# Recognition of a retrotransposon gag domain protein by a helical minibinder

The starting design is an 81-residue minibinder that lays two helices against a retrotransposon gag domain-containing protein from Nymphaea colorata. All structures and binding outcomes here are computed predictions, not laboratory measurements.

The target, possibly a single domain of the full protein: MLTRKLQLYHKQDKHVIEYVSGFKAICDELAAIEKPLGDNDKVFWLVNGLGPRYELFMTSILKLPVPSYLDVVSLLQGHEKIKDLHAGETRLNNQMAFFTQ

The starting design: SRRERLEAILKFLLERLAFRERNLELGQAALKEAEAALKKDPGNKEIIARVAFLKSFIKRVKNDIADTKEMIAATIAKLNQ

Here is the predicted structure of the unmutated complex.
């Protein structure tokens, strides 16, 4: 069932691009059976599948005046980009600390 | 094994429930702020839309919490068989 597929869809180990692409595919399936999700429904289900690691992202989304689906997708991709920068910095710092021991 | 699969399902559902309950708290806090802002500026169409979005979000989160609790109960019942 497509509704159950949507309810159980989650990011967990997926890269953000893969997650958004898979979500879009479910939305396209719903549109194909003439049950397209509205913008607010897309926002809800997209963030619904993110998980506990995204609590700060959720806080930022819920402070927006009226978050559109496309805005949320852009913000999620930006959020993941910032996380990648911090992870890279941490890895470099750990490498530098190893060499200075 | 069947037990290992049920335990993995239960862990996933408990984590999902915890995340949904936090989202509900965040949404309810945001709604209180938006409703206070609307009192100060009752005709503001942007604030009206924000309140409507938050009410819809909260309704959907509450429904998902109820569904998740039902799935948890069913999974626990299967583990006890």
């Amino acid at each position: 069932m497509l509704t159950r597929k949507l309810q159980l869809y989650h990011k967990q180990d997926k890269h953000v691009i893969e997650y958004v692409s898979g979500f879009k595919a479910i939305c396209d399936e719903l549109a194909a059976i003439e049950k397209p999700l509205g913008d607010n429904d897309k926002v809800f289900w997209l963030v619904n599948g993110l998980g506990p690691r995204y609590e700060l992202f959720m806080t930022s989304i819920l402070k927006l005046p009226v978050p559109s689906y496309l805005d949320v997708v852009s913000l999620l991709q930006g959020h993941e980009k910032i996380k990648d920068l911090h992870a890279g910095e941490t890895r470099l710092n750990n490498q530098m600390a190893f060499f200075t021991q | 094994s069947r037990r290992e699969r049920l335990e993995a399902i239960l862990k996933f559902l408990l984590e999902r429930l915890a995340f949904r309950e936090r989202n509900l708290e965040l949404g309810q806090a945001a709604l209180k702020e938006a409703e206070a802002a609307l009192k100060k500026d009752p005709g503001n169409k942007e604030i009206i839309a924000r309140v409507a979005f938050l009410k819809s979000f909260i309704k959907r989160v509450k429904n998902d919490i109820a569904d998740t609790k039902e799935m948890i109960a069913a999974t626990i019942a299967k583990l006890n068989q």

On the binder's first helix, Phe19 lies against target Gly51, Pro52 and Met58. Around it, binder Arg16 and Arg20 hydrogen-bond to target Gln7 and Asn48 respectively, and binder Arg22 forms a salt bridge with target Glu55.

On the second helix, Phe57 rests on a hydrophobic patch made of target Phe44, Met58 and Leu62, while binder Phe53 touches target Asn40, Val43 and Pro67. To either side, binder Arg50 hydrogen-bonds to the target backbone at Leu62 and Leu64, and binder Arg60 pairs with target Asp41. Each step alters the working design, the best variant so far, and is judged against it.

1. According to the model, Phe53Trp likely enhances binding. The tryptophan keeps the phenylalanine's contact with target Pro67, gives up Val43, and reaches Leu62 and Val66. Simple packing against target Asn40 becomes a hydrogen bond. An indole offers both a broad nonpolar face and an NH donor, which plausibly suits a hydrophobic site with a polar rim. Trp53 enters the working design.

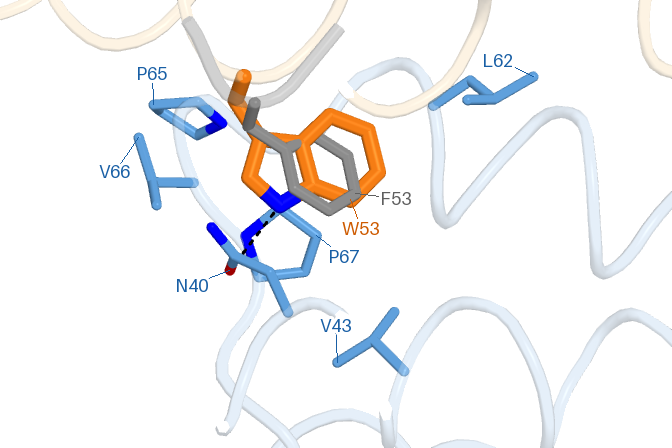
Phe53Trp near target Asn40, Val43, Leu62, Val66 and Pro67, with the old side chain in gray, the new one in orange and target residues in blue. The close-ups each come from a single predicted structure, whose polar contacts are dashed; the text goes by what most predictions agree on, which may be fewer bonds.

2. Arg22Ser seems not to matter for predicted binding. On the first helix, the salt bridge and packing with target Glu55 give way to a hydrogen bond from serine to the same residue. Either that bond is an adequate substitute or the charge pair contributes little. Arg22 stays.

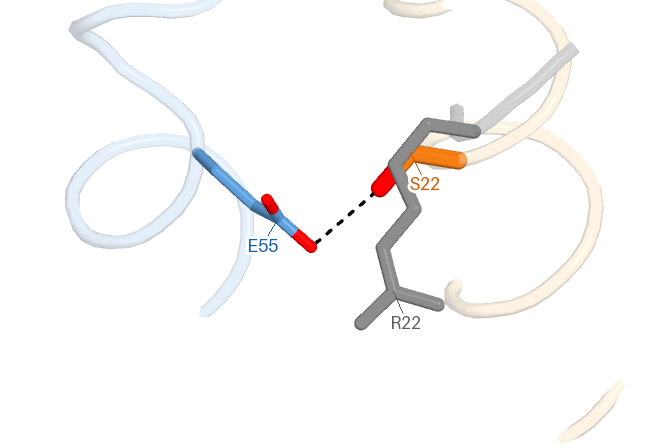
Arg22Ser beside target Glu55.

3. Adding Arg60Phe to the binder is expected to make binding tighter. The arginine touches target Asn40 and Phe44 as well as pairing with Asp41, whereas the phenylalanine settles against target Phe44, Trp45 and Asn48. Binder Trp53 and Ser56 also come to touch target Phe44, as binder Val61 leaves it. Clustering aromatic rings here appears to be worth more than the salt bridge. Phe60 is carried forward.

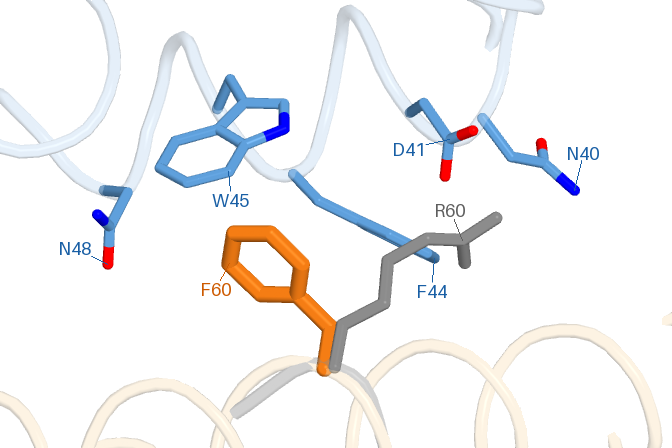
Arg60Phe with target Asn40, Asp41, Phe44, Trp45 and Asn48.

4. The model indicates that Phe19Leu + Phe57Val likely diminishes binding greatly. In the working design, Phe19 covers target Gly51 and Pro52, and binder Phe57 covers the hydrophobic patch. The variant cannot be placed reliably on the target, so its contacts are unknown. Removing a ring from each helix probably costs too much packing, but the loss cannot be divided between the mutations. Neither is kept.

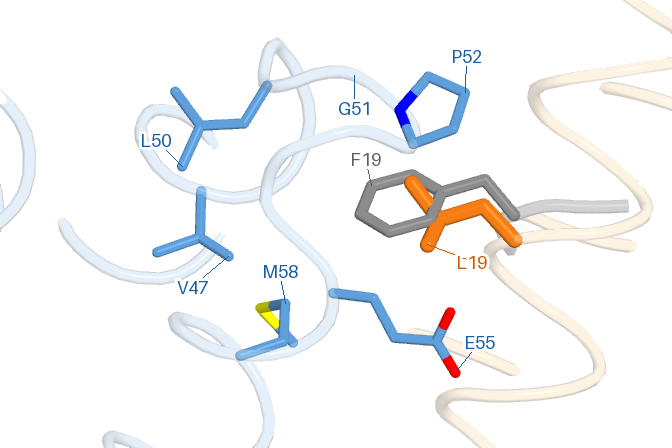
Phe19Leu near target Gly51, Pro52, Glu55 and Met58.

5. In the prediction, Phe19Met + Phe57Val seems to hurt binding badly. Methionine is longer and more flexible than leucine, yet again no dependable complex emerges. The valine shared with step 4 is a natural suspect, although both variants also lack the ring at binder position 19. The working design is unchanged.

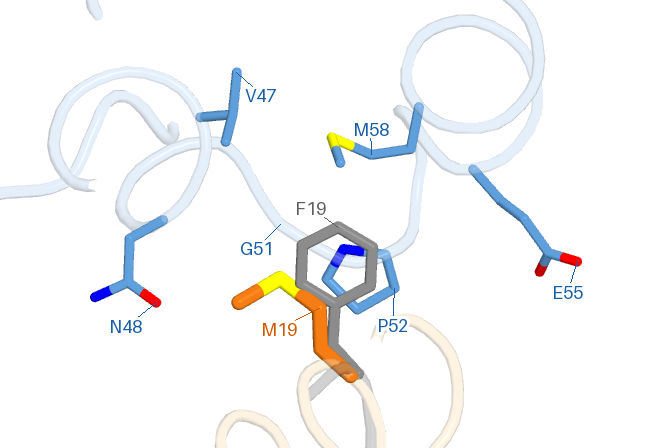
Phe19Met, with the variant laid onto the earlier design's pose, near target Gly51, Pro52, Glu55 and Met58.

6. Introducing Asn23Ile + Trp53Ile should make modelled binding weaker. On the first helix, Ile23 rests against target Met58, which the asparagine only grazes. Binder Ile53, however, merely touches target Asn40, without the tryptophan's hydrogen bond or its reach to Phe44, Leu62, Val66 and Pro67. Binder Phe57 also loses target Met58. The contacts point toward position 53, though this pair alone cannot establish the cause. Both mutations are dropped.

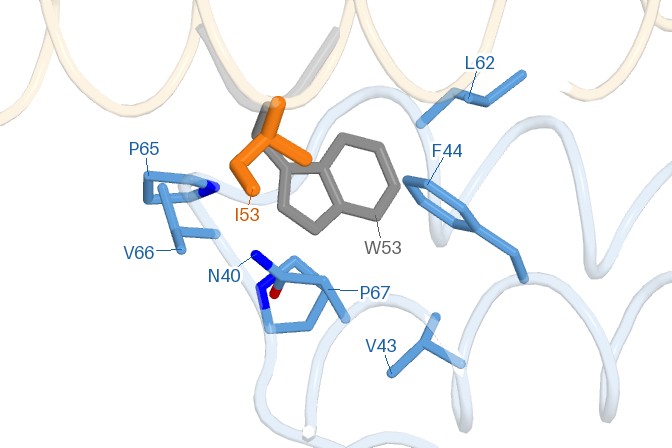
The Trp53Ile mutation of the pair, with target Asn40, Phe44, Leu62, Val66 and Pro67.

7. By the model's account, Trp53Ile alone likely diminishes binding sharply. The isoleucine touches target Asn40, Phe44 and Val66, but makes no hydrogen bond and misses Leu62 and Pro67. Binder Arg50 and Phe57 lose contact with target Pro65 and Met58 respectively. A short, branched side chain apparently cannot span this site, and Trp53 stays. The milder loss in step 6 hints that Ile23 partly compensates in that setting.

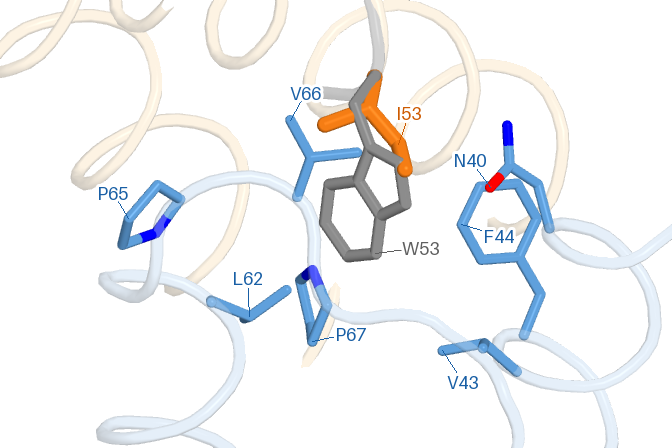
Trp53Ile alone, with target Asn40, Phe44, Leu62, Pro65, Val66 and Pro67.

8. Arg22Lys appears to make no real difference to computed binding. Lysine preserves the positive charge, the salt bridge and the packing with target Glu55. Binder Phe19 also comes to touch that glutamate, and binder Asp64 gains a hydrogen bond to target Asn48, without evident benefit. Together with step 2, this marks position 22 as tolerant. The arginine is retained.

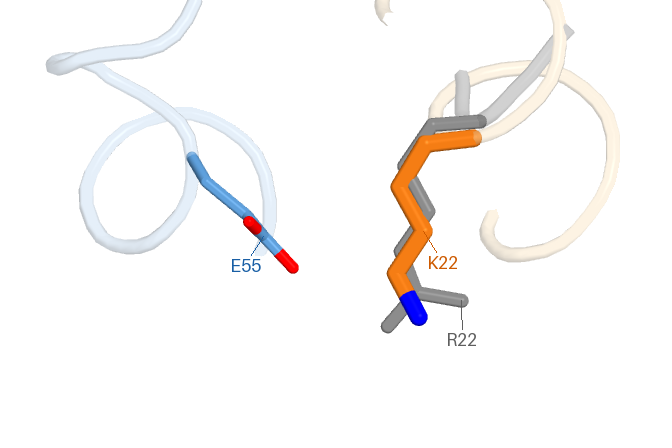
Arg22Lys beside target Glu55.

9. With Met71Thr, predicted binding should be about the same. The methionine, far along the second helix, lies against target Arg4 and Gln7, while the shorter threonine finds no lasting partner. This packing at the margin of the interface seems to contribute little. The working design keeps Met71.

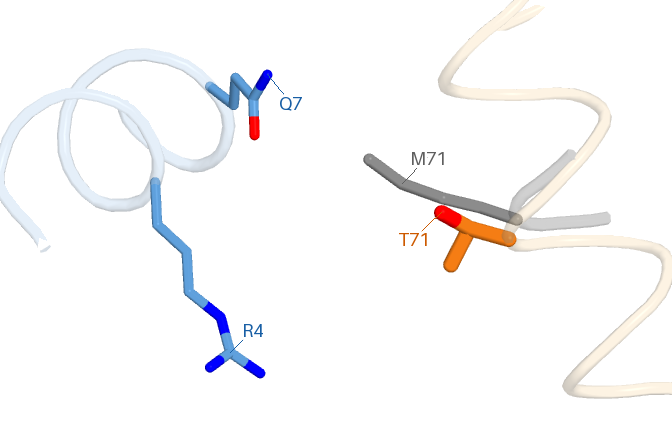
Met71Thr with target Arg4 and Gln7.

10. Going by the prediction, Arg50Phe + Phe57Ser likely diminishes binding severely. No trustworthy bound arrangement is found, so any explanation rests on what is removed. A phenyl ring cannot reproduce the arginine's hydrogen bonds to the backbone of target Leu62 and Leu64, and a small polar serine is a poor match for target Phe44, Met58 and Leu62. Either loss could matter, and the pair is set aside.

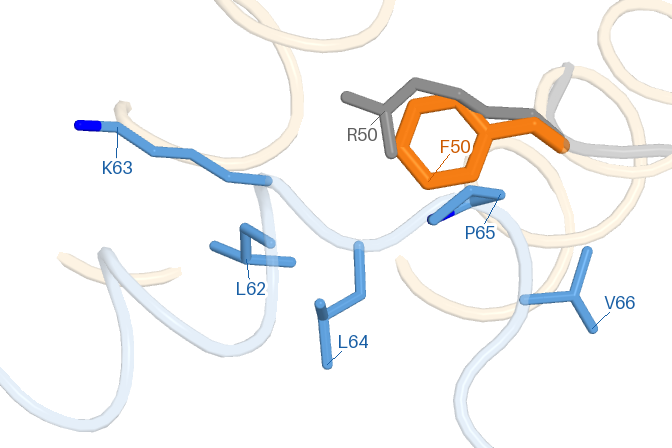
Arg50Phe, with the variant laid onto the earlier design's pose, beside target Leu62 through Val66.

11. Trp53Met seems to hurt modelled binding a great deal. Methionine still touches target Phe44 and Pro67, but loses Leu62, Val66 and the hydrogen bond to Asn40. Nearby, binder Arg50 loses its bonds to the target backbone, while binder Asn23 gains one to target Asn48. As with isoleucine, hydrophobicity alone appears insufficient, and the rigid ring may also help to seat its neighbours. Trp53 remains.

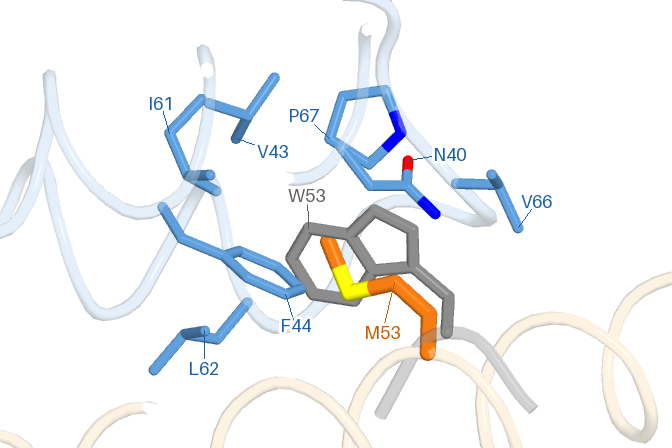
Trp53Met among target Asn40, Phe44, Leu62, Val66 and Pro67.

12. Putting Phe60Leu into the binder is predicted to make binding much weaker. Leucine touches target Asp41 and Phe44 but no longer Trp45 or Asn48. Target Phe44 also changes partners, leaving binder Trp53 and Ser56 for Val61 and Asp64. This partly reverses the rearrangement of step 3 and suggests that the site favors the reach and flat face of a ring. Phe60 stays.

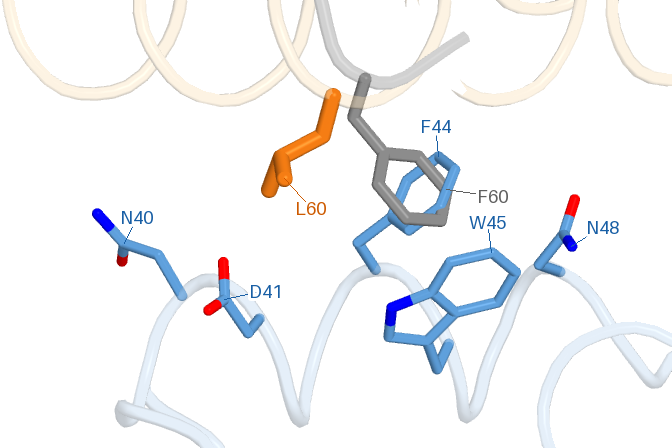
Phe60Leu with target Asp41, Phe44, Trp45 and Asn48.

13. From what the model says, Trp53Gln + Phe57Trp likely diminishes binding greatly. Glutamine can donate a hydrogen bond but lacks the surface that Trp53 spreads over the target, and a larger ring at binder position 57 might crowd the hydrophobic patch. The variant's placement is too uncertain to check either idea. Neither mutation is adopted.

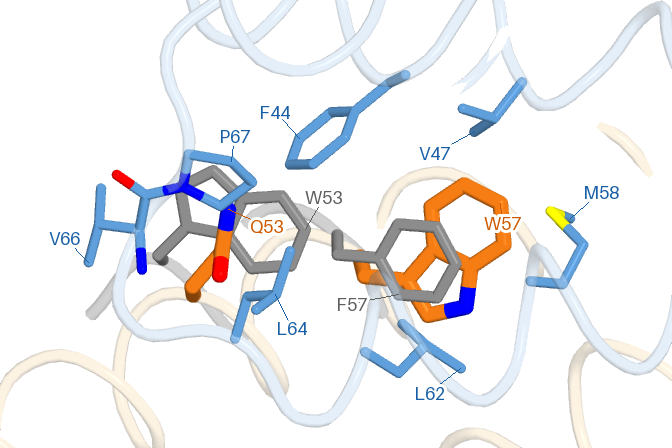
Trp53Gln + Phe57Trp near target Phe44, Met58, Leu62, Val66 and Pro67.

14. Arg50His seems to help predicted binding. Histidine keeps the hydrogen bonds to the backbone of target Leu62 and Leu64, and extends the packing from Pro65 to Lys63 and Leu64. On the first helix, Phe19 and Asn23 engage target Asn48 as binder Arg20 loses a hydrogen bond to it, and binder Leu26 meets target Glu55. A compact polar ring may fit the start of the target's loop more closely than a long, flexible arginine. His50 joins the working design.

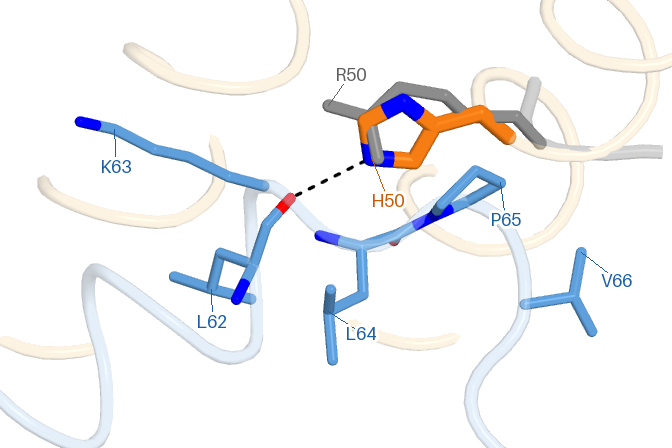
Arg50His beside target Leu62, Lys63, Leu64 and Pro65.

15. Adding Leu54Tyr should make computed binding far weaker. The leucine, on the second helix, leans on target Leu62, whereas tyrosine hydrogen-bonds to that residue's backbone. The first-helix contacts gained in step 14 disappear, and binder Phe19 picks up target Tyr54, Glu55 and Met58. Such distant changes suggest that the bulkier side chain alters how the whole binder sits. Leu54 is kept.

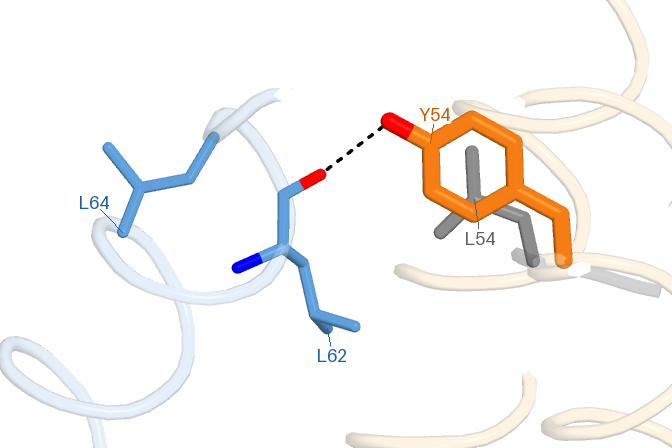
Leu54Tyr with target Leu62 and Leu64.

16. The model suggests that Arg20Glu + Phe60Val diminishes binding steeply. Binder Arg20 lies against target Asn48 and bonds to its backbone, while glutamate holds no stable contact. Binder Val60 retains target Phe44 but loses Trp45 and Asn48, as leucine does in step 12. That resemblance makes the valine a probable contributor, though the glutamate's share is unknown. Both are discarded.

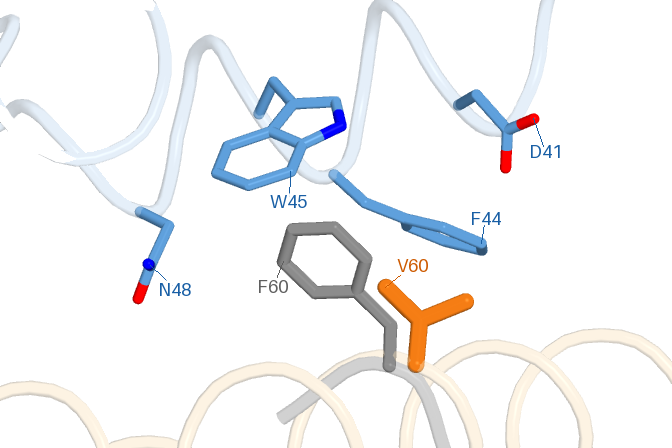
Phe60Val with target Asp41, Phe44, Trp45 and Asn48.

17. Asp67Tyr seems to have little bearing on predicted binding. Both side chains hydrogen-bond to target Gln7, and the tyrosine also lays its ring against it. As with binder position 71 a turn away, packing at this end of the second helix appears to count for little. Asp67 stays.

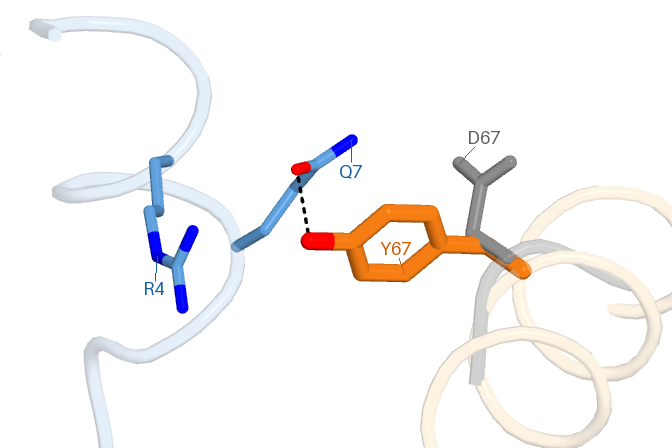
Asp67Tyr with target Arg4 and Gln7.

18. Adding Phe19Trp + Asp64Ser is expected to make binding tighter. Binder Trp19 keeps target Gly51 and Pro52, leaves Asn48, and spreads onto Leu50, Tyr54, Glu55 and Met58, with hydrogen bonding to the backbone of Val47 and Leu50. Binder Ser64 bonds to target Gln7 and Asn48, where the aspartate only brushes Trp45. Binder Arg16 moves from the backbone of target Gln7 to that of Asn48, Gly49 and Leu50, while binder Arg20 and Asn23 each give up a bond to target Asn48. Both the larger ring and the small hydroxyl side chain look well matched to their surroundings, but their effects cannot be separated. Both are kept.

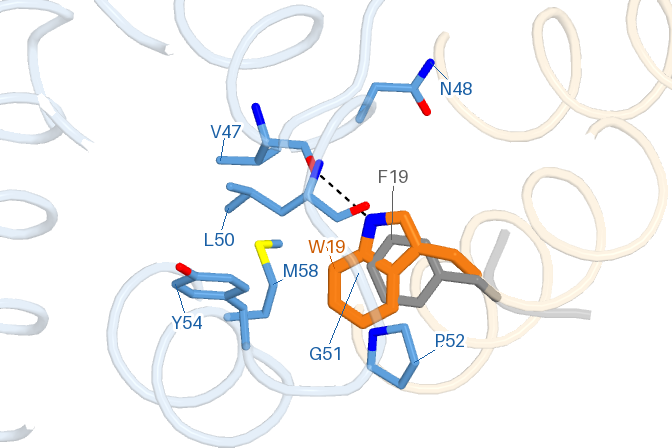
Phe19Trp among target Val47, Leu50, Gly51, Pro52, Tyr54 and Met58.

The highest-ranked variant of the series carries Phe19Trp + Arg50His + Phe53Trp + Arg60Phe + Asp64Ser, and is predicted to bind far better than the starting design.

The final design: SRRERLEAILKFLLERLAWRERNLELGQAALKEAEAALKKDPGNKEIIAHVAWLKSFIKFVKNSIADTKEMIAATIAKLNQ

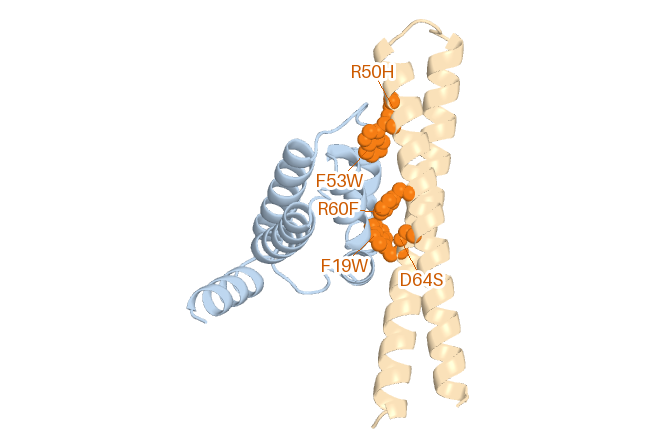
The whole final complex, with the target in pale blue, the binder in pale orange and side chains that differ from the start as orange spheres.

Against this target, the predictions favor a row of aromatic side chains on the binder's second helix, gathered around target Phe44. Binder position 53 does best with tryptophan, which spans target Leu62, Val66 and Pro67 while bonding to Asn40. Binder position 60 does best with phenylalanine, which reaches target Trp45 and Asn48. Between them, binder Phe57 appears worth preserving, although it is only ever replaced alongside another mutation.

Around this core, the predictions favor histidine at binder position 50, to bond with and pack against the target's loop, and leucine over tyrosine at 54. They also favor, as a pair, tryptophan at binder position 19 against the target's Gly51 loop and serine at binder position 64 beside target Gln7 and Asn48. Binder positions 22, 67 and 71 tolerate the substitutions tried. The changes to avoid are replacing the core rings with aliphatic or small polar side chains, and giving up snug nonpolar packing on target Leu62 for a bulkier residue, even one that adds a hydrogen bond.